Designing a minibinder against a putative transcriptional regulator from Actinomycetes

Target sequence: MTIIDRMSRRGYAAGMSGVIDETHPGADELRLSAVLAALSDPARLAAVRALAAVDEVACTELQQRAGLTIGRSTFSYHQRVLREAGVLQARVRGARRMLSLRRDDLDANFPGLLDAVLDTAAEKL

Starting binder sequence: MSILKKLKKAAKKSNLSSEEKEEAKQLAILYKWMERQKKSGSFIDEKEIEKFIEKIEEFLEEMLKKN

Computed backbone of the complex, before any changes:
Amino acid sequence: MTIIDRMSRRGYAAGMSGVIDETHPGADELRLSAVLAALSDPARLAAVRALAAVDEVACTELQQRAGLTIGRSTFSYHQRVLREAGVLQARVRGARRMLSLRRDDLDANFPGLLDAVLDTAAEKL
Amino acid sequence: MSILKKLKKAAKKSNLSSEEKEEAKQLAILYKWMERQKKSGSFIDEKEIEKFIEKIEEFLEEMLKKN
Repeated sequence: MTIIDRMSRRGYAAGMSGVIDETHPGADELRLSAVLAALSDPARLAAVRALAAVDEVACTELQQRAGLTIGRSTFSYHQRVLREAGVLQARVRGARRMLSLRRDDLDANFPGLLDAVLDTAAEKL
Repeated sequence: MSILKKLKKAAKKSNLSSEEKEEAKQLAILYKWMERQKKSGSFIDEKEIEKFIEKIEEFLEEMLKKN
């Protein structure tokens, strides 16, 4: 795999709003089982819900917004799982890493999934 | 007993941790979404569905050991 191929497949951003900080799968590389597994963990779900409430958030702020009292290394692992599954992306804006949901990619590949995850009040068990 | 019923039972099981019960609830939500996609005729890779079902079944097997 060439460097150019990796950049194209991994969703490299060309805009002036920031640079994709870490690799993640391209929109055509999302795997249903990986996305569902990433969304099944309660800590990762809390992070996703916190991200859904904003356009983006600094990496250093997401854990607090999610209300998570887990260790910082454990949270970093959960962020990595979400990013590698293609649920979130990271980009650098100045000195900060900013995180956001890949909402358009998730909605295009898995219609209604993010809505189902975020609207637990409407789900009956 | 269906997978969904087993997940709902696990979500209410008193000897499980709150985290385990919450994971069961989340798996139930994801499973319901998946079943709706299958019934609607949406294209979903059957191998990916099988991988997710296997994860649910492993989770349920582990939860039953705590009786």

All structures and effects on binding described here are computed, and none has been measured in an experiment.

Q: The starting binder is our template, the design to beat. Its Lys25, in helix 2, rests against the target's Leu125. Does binding get better or worse with K25F?

A: Worse, the prediction says, so the template stays. Phe25 still meets Leu125, while the binder's Gln26 loses a hydrogen bond to the backbone of target Leu39. The ring finds no new partner, but the contacts offer no firm explanation.

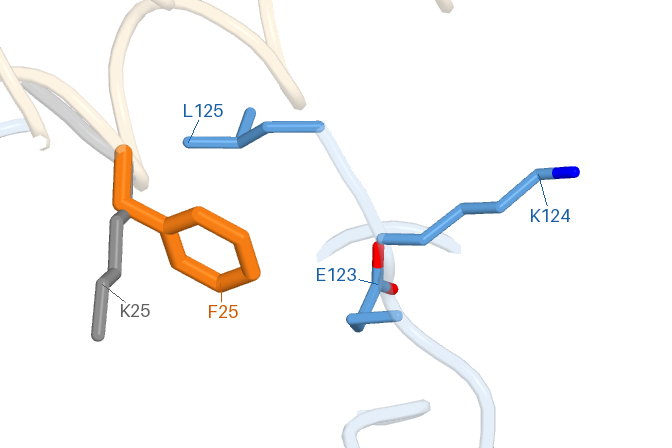
K25F beside target Glu123, Lys124 and Leu125, with the old side chain gray, the new one orange and target residues blue. In every panel, a dashed line is a polar contact in that particular model; some don't hold up in repeat predictions, and the text doesn't count them.

Q: In binder helix 2, Glu23 lies against target Pro42 and Arg36 grazes target Ala116. Is the effect of E23D with R36M on affinity enhancing, neutral or detrimental?

A: Strongly detrimental, as predicted. The candidate cannot be placed reliably on the target, so there are no new contacts to read. Either the shorter acid or the lost positive charge could be responsible.

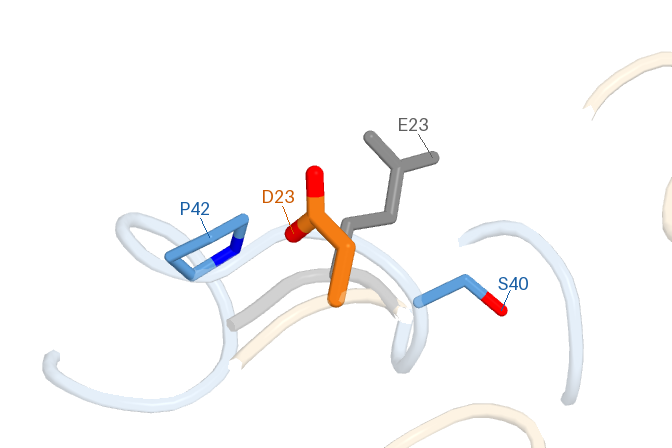
E23D with target Ser40 and Pro42.

Q: Also in helix 2, Lys32 brushes target Lys124 and Leu125. The binder's Trp33 nestles among target Leu32, Leu36, Phe110, Gly112, Leu113 and Ala116, and hydrogen-bonds to the backbone of Pro111. If K32E and W33M were the only differences from the template, would binding remain the same?

A: No, it is predicted to fall sharply, and no dependable binding arrangement emerges. Methionine probably cannot replace tryptophan's broad ring and hydrogen-bond donor, although the charge reversal at position 32 may contribute.

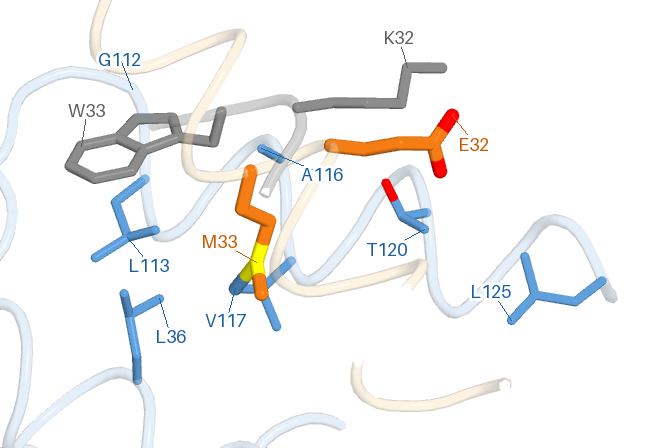
W33M and K32E with target residues including Leu36, Leu113, Ala116 and Leu125.

Q: Ile44, in a binder loop, only just reaches target Leu32. Can you tell whether the I44L candidate binds the target better or worse?

A: Better, most likely. Leu44 settles against the target's Leu32 in the model. Leucine is just as large and oily as isoleucine but branches farther from the backbone, which may suit this contact. The candidate becomes the template.

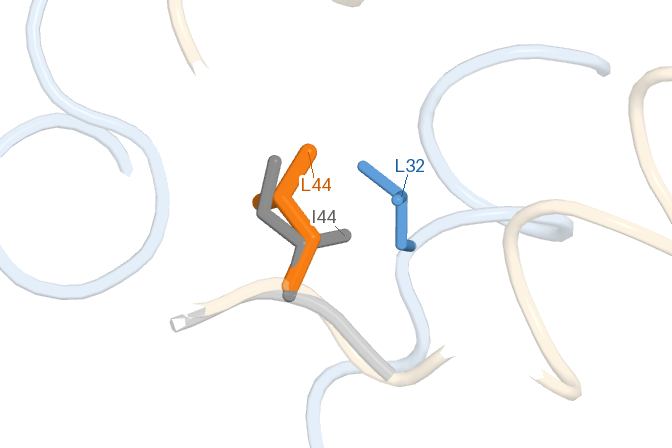
I44L beside target Leu32.

Q: Glu22 in binder helix 2 touches target Pro42. Glu48 in helix 3 lies along target Arg31 and Leu32, forms a salt bridge with Arg31, and hydrogen-bonds to both the backbone and side chain of Ser33. How would you classify E22R with E48D: enhancing, neutral or detrimental?

A: Very detrimental to predicted affinity. Arg22 still touches Pro42. Asp48 hydrogen-bonds to Ser33 and the Leu32 backbone, but the salt bridge is gone. Elsewhere, binder Ile29 gains target Ala122 and binder Leu27 leaves target Ser40. Aspartate may be too short to reach Arg31, though neither mutation is tested alone.

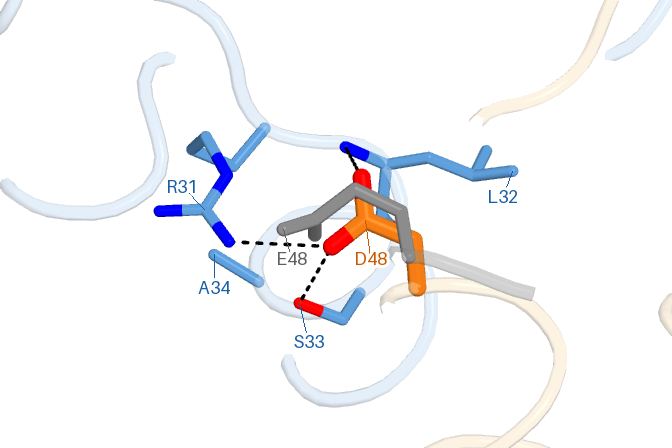
E48D with target Arg31, Leu32, Ser33 and Ala34.

Q: Leu27 in binder helix 2 sits against target Ser40, and Lys55 in helix 3 against target Ala37. Would binding stay the same with L27R and K55F?

A: No, it is expected to increase, and both mutations enter the template. Arg27 keeps the Ser40 contact and adds a hydrogen bond to its backbone, while Phe55 covers both Ala37 and Ser40. A flat ring plausibly fits well over such small side chains, but the credit belongs to the pair. The gain comes despite binder Glu23 now lying near the similarly charged target Asp41.

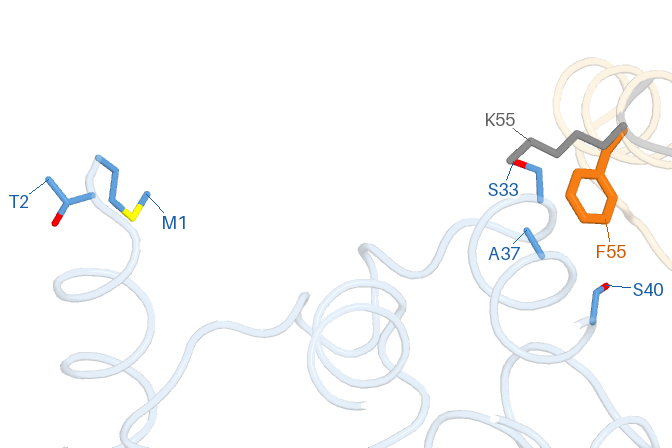
K55F with target residues including Ser33, Ala37 and Ser40.

Q: In binder helix 2, Ile29 leans on target Ala116, while Met34 has no consistent partner on the target. Is binding better or worse with I29K and M34F?

A: Much worse, most likely, and the model gives no trustworthy placement. Lysine may put a charge where a nonpolar contact is needed, or the bulkier Phe34 may disturb the binder's own fold.

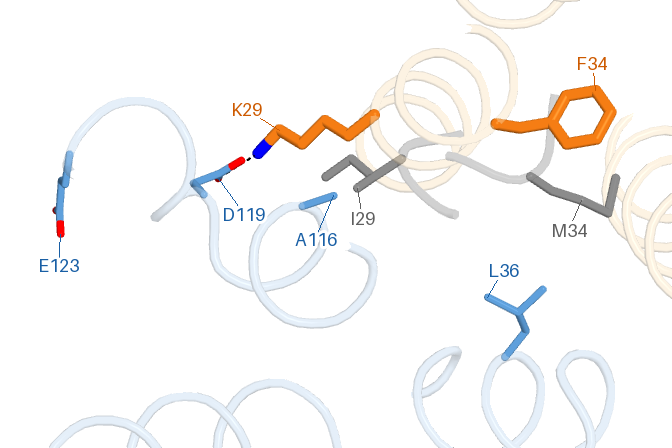
I29K and M34F with target Leu36, Ala116, Asp119 and Glu123.

Q: Gln26 in binder helix 2 contacts target Ser40 and Leu45 and hydrogen-bonds to the Leu39 backbone. Ile49 in helix 3 skims target Leu32. Are Q26I and I49V together enhancing, neutral or detrimental?

A: Enhancing, by prediction, and this is the new template. Ile26 gives up the hydrogen bond but touches Pro42 as well as Ser40 and Leu45. Val49 still only skims Leu32, and binder Leu44 loosens its contact with that residue. A nonpolar side chain may suit the proline and leucine patch better than an amide, though Q26I is not isolated.

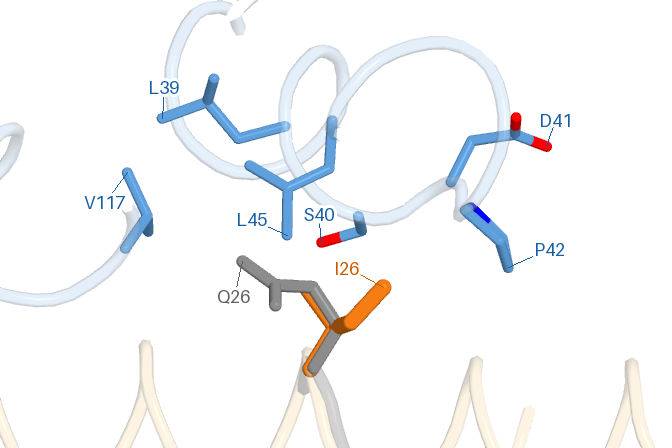
Q26I with target residues including Leu39, Ser40, Pro42 and Leu45.

Q: The binder's loop residue Lys13 makes no lasting target contact, while Arg27 touches target Ser40 and hydrogen-bonds to its backbone. If K13S and R27M were the only differences, would binding remain the same?

A: Yes, it is predicted to stay about level, and the template is kept. Ser13 also stays clear of the target. Met27 holds the Ser40 contact without the hydrogen bond, and binder Ile29 loses touch with target Thr120. That hydrogen bond therefore seems dispensable.

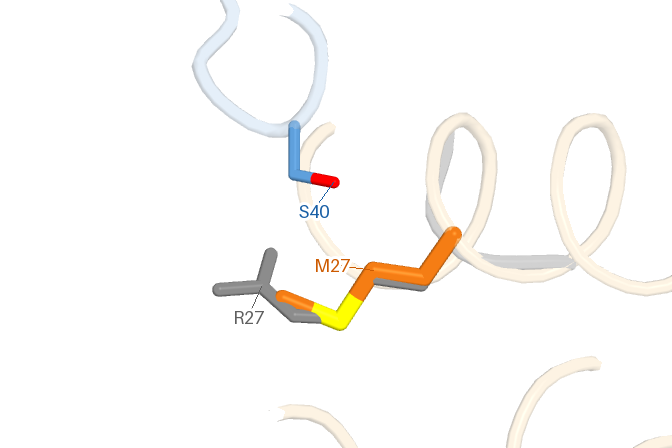
R27M beside target Ser40.

Q: Along binder helix 2, Glu22 meets target Pro42 and Lys25 meets target Leu125. Does binding improve or worsen with E22Q and K25E?

A: It is predicted to worsen greatly, and the binder sits differently on the target. Gln22 lies against Ser40, Asp41 and Pro42, with a hydrogen bond to the Ser40 backbone. Glu25 meets Leu45 and forms salt bridges with Arg49 and Lys124. These attractive contacts belong to a shifted arrangement, which apparently fits less well overall.

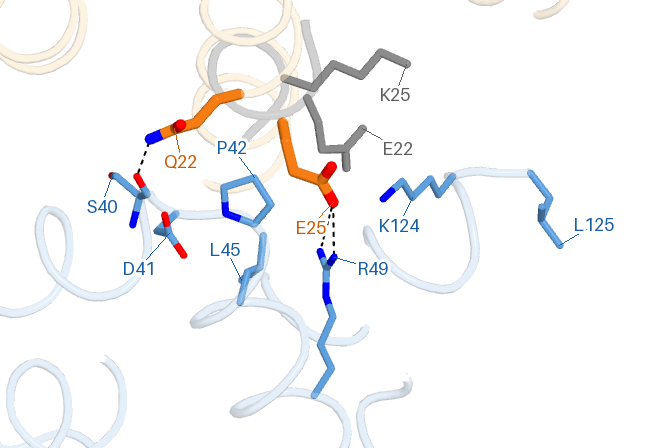
E22Q and K25E with target residues including Ser40, Pro42, Arg49 and Lys124.

Q: Leu30 in binder helix 2 fits against target Leu36, Leu39 and Ser40, and Glu48 makes its polar links to target Arg31 and Ser33. Would you call L30V with E48S enhancing, neutral or detrimental?

A: Severely detrimental in the prediction, which leaves the binder's position uncertain. Both side chains shrink. Valine may fall short of the target's leucines, and serine has no charge to pair with Arg31.

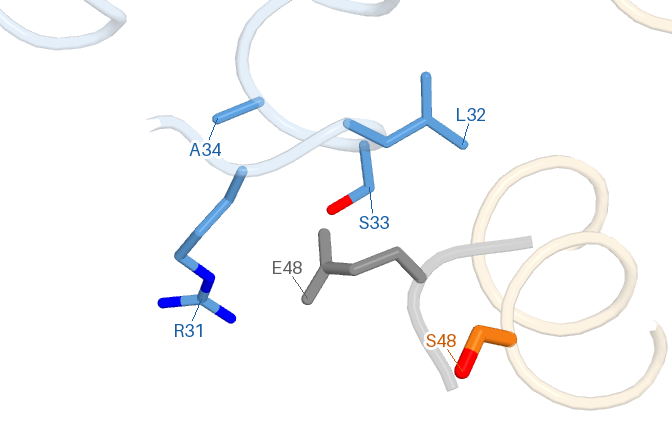
E48S overlaid on the template's pose, with target Arg31, Leu32, Ser33 and Ala34.

Q: The binder's Ile26 covers target Ser40, Pro42 and Leu45, while Glu48 pairs with target Arg31 and Ser33. Would I26F and E48Q leave binding unchanged?

A: No, a large decrease is expected, with no reliable model of the complex. Glutamine has glutamate's length and can hydrogen-bond, but it cannot form the salt bridge. The charge may thus matter, or Phe26 may be too bulky for its site.

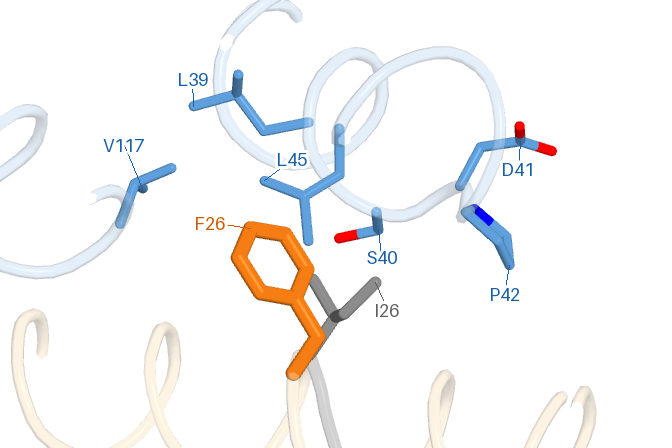
I26F with target residues including Leu39, Ser40, Pro42 and Leu45.

Q: One turn beyond Glu48 and its links to target Arg31 and Ser33, binder Lys51 touches Ser33 and sits close to the positive charge of Arg31. Is binding better or worse with E48W and K51Q?

A: Far worse, most likely. Trp48 touches only target Leu32, and Gln51 has no stable target contact. Any relief from separating the positive charges seems to be outweighed by losing the salt bridge and the hydrogen bonds to Ser33.

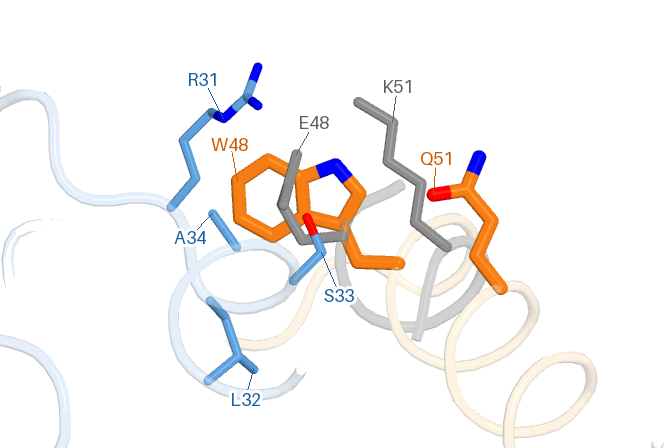
E48W and K51Q with target Arg31, Leu32, Ser33 and Ala34.

Q: Ala28 in binder helix 2 lightly touches target Leu125, and Leu44 in the loop now only grazes target Leu32. Is A28T with L44E enhancing, neutral or detrimental?

A: Highly detrimental, as computed, and the binder finds no convincing position. Such light contacts hardly explain so large a loss. A charge beside the oily Leu32 may be costly, or threonine, which favors helices less than alanine does, may unsettle the binder.

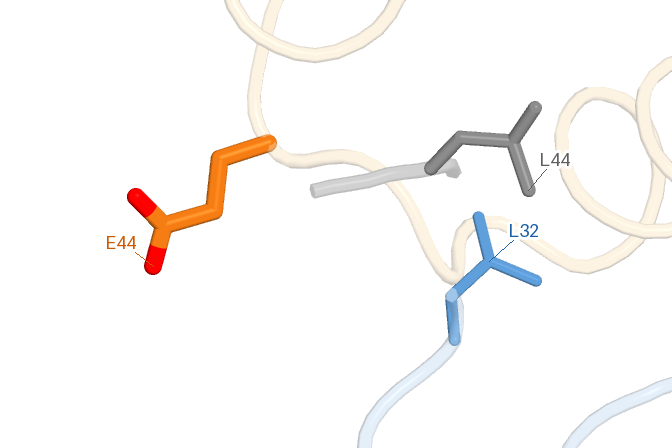
L44E overlaid on the template's pose, beside target Leu32.

Q: Lys12 in binder helix 1 brushes target Leu125, and Phe52 in helix 3 presses on target Leu36. With K12G and F52L as the only differences, would binding remain the same?

A: No, it is predicted to drop steeply, and the arrangement of the complex is unresolved. Leucine may not reproduce the ring's fit against Leu36, and flexible glycine could weaken helix 1.

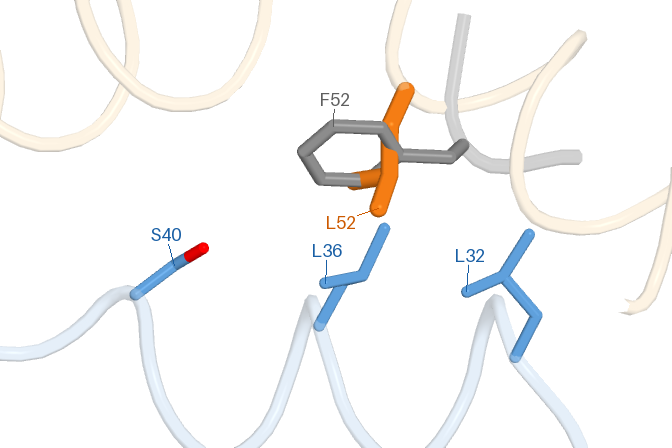
F52L overlaid on the template's pose, with target Leu32, Leu36 and Ser40.

Q: The binder's Arg27 contacts and hydrogen-bonds to target Ser40, and its Leu30 meets target Leu36, Leu39 and Ser40. With R27I and L30M, does the hold on the target grow stronger or weaker?

A: Weaker, most likely. Ile27 only skims target Ile4 and Ser40, and Met30 trades Leu39 for Val117. Binder Ile29 also gains Val117 and binder Glu19 moves away from the like charge of target Asp41, but Trp33 loses target Leu36. Since Met27 is tolerated without a hydrogen bond, altered nonpolar fit is the likelier cause.

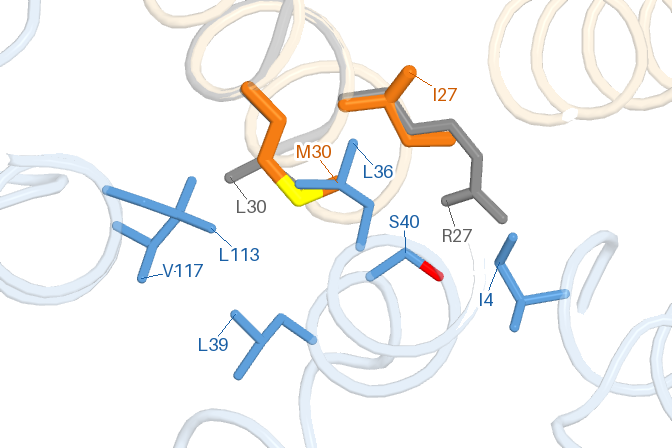
L30M and R27I, with the old binder overlaid on the new pose, near target residues including Leu36, Leu39, Ser40 and Val117.

Q: Binder Ile26 spans target Ser40, Pro42 and Leu45, and binder Phe52 rests on target Leu36. How would you classify I26F with F52W: enhancing, neutral or detrimental?

A: Strongly detrimental to predicted affinity. Phe26 keeps Pro42 and Leu45 but loses Ser40, while Trp52 still meets only Leu36. The added bulk brings no new partners and may spoil the fit. Both candidates carrying Phe26 fare badly, although each has a second mutation.

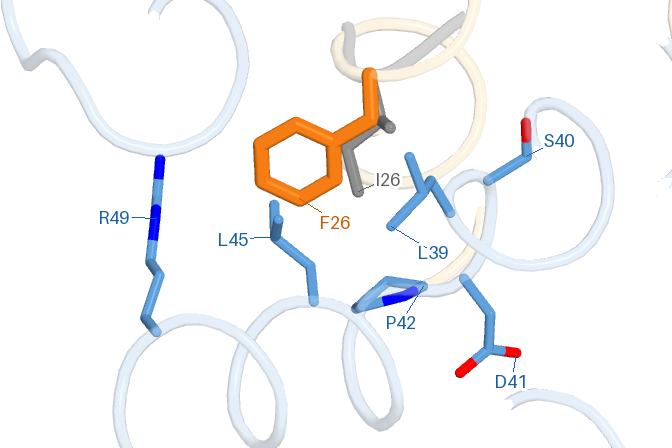
I26F with target residues including Ser40, Pro42, Leu45 and Arg49.

The best design overall is the template carrying Q26I, L27R, I44L, I49V and K55F. It is predicted to bind far better than the starting binder, and its interface is modelled with confidence.

Final binder sequence: MSILKKLKKAAKKSNLSSEEKEEAKIRAILYKWMERQKKSGSFLDEKEVEKFIEFIEEFLEEMLKKN

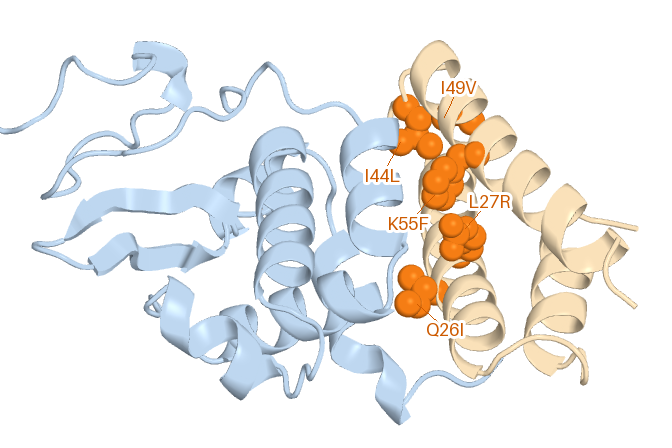
The final complex, with the target pale blue, the binder pale orange and side chains that differ from the start shown as orange spheres.

What does this target want from a binder? The predictions favor a mostly nonpolar face on helix 2. Trp33 fills the hollow around target Leu32, Leu36 and Leu113, Leu30 meets Leu36 and Leu39, Ile29 lies over Ala116, and Ile26 covers Pro42 and Leu45. Arginine or methionine serves at position 27 against target Ser40. On helix 3 the predictions favor phenylalanine at 52 and 55, over target Leu36 and Ala37, and glutamate at 48, with the length and charge to engage target Arg31 and Ser33. Leucine is preferred at loop position 44, near target Leu32.

The predictions discourage replacing the binder's Glu48 or Trp33, swapping out Leu30 or Phe52, putting phenylalanine at 25 or 26, and introducing charge at 29 or 44. They also favor keeping Glu22 and Lys25. Most of these lessons come from paired mutations, so they are firmer for the combinations than for any single position.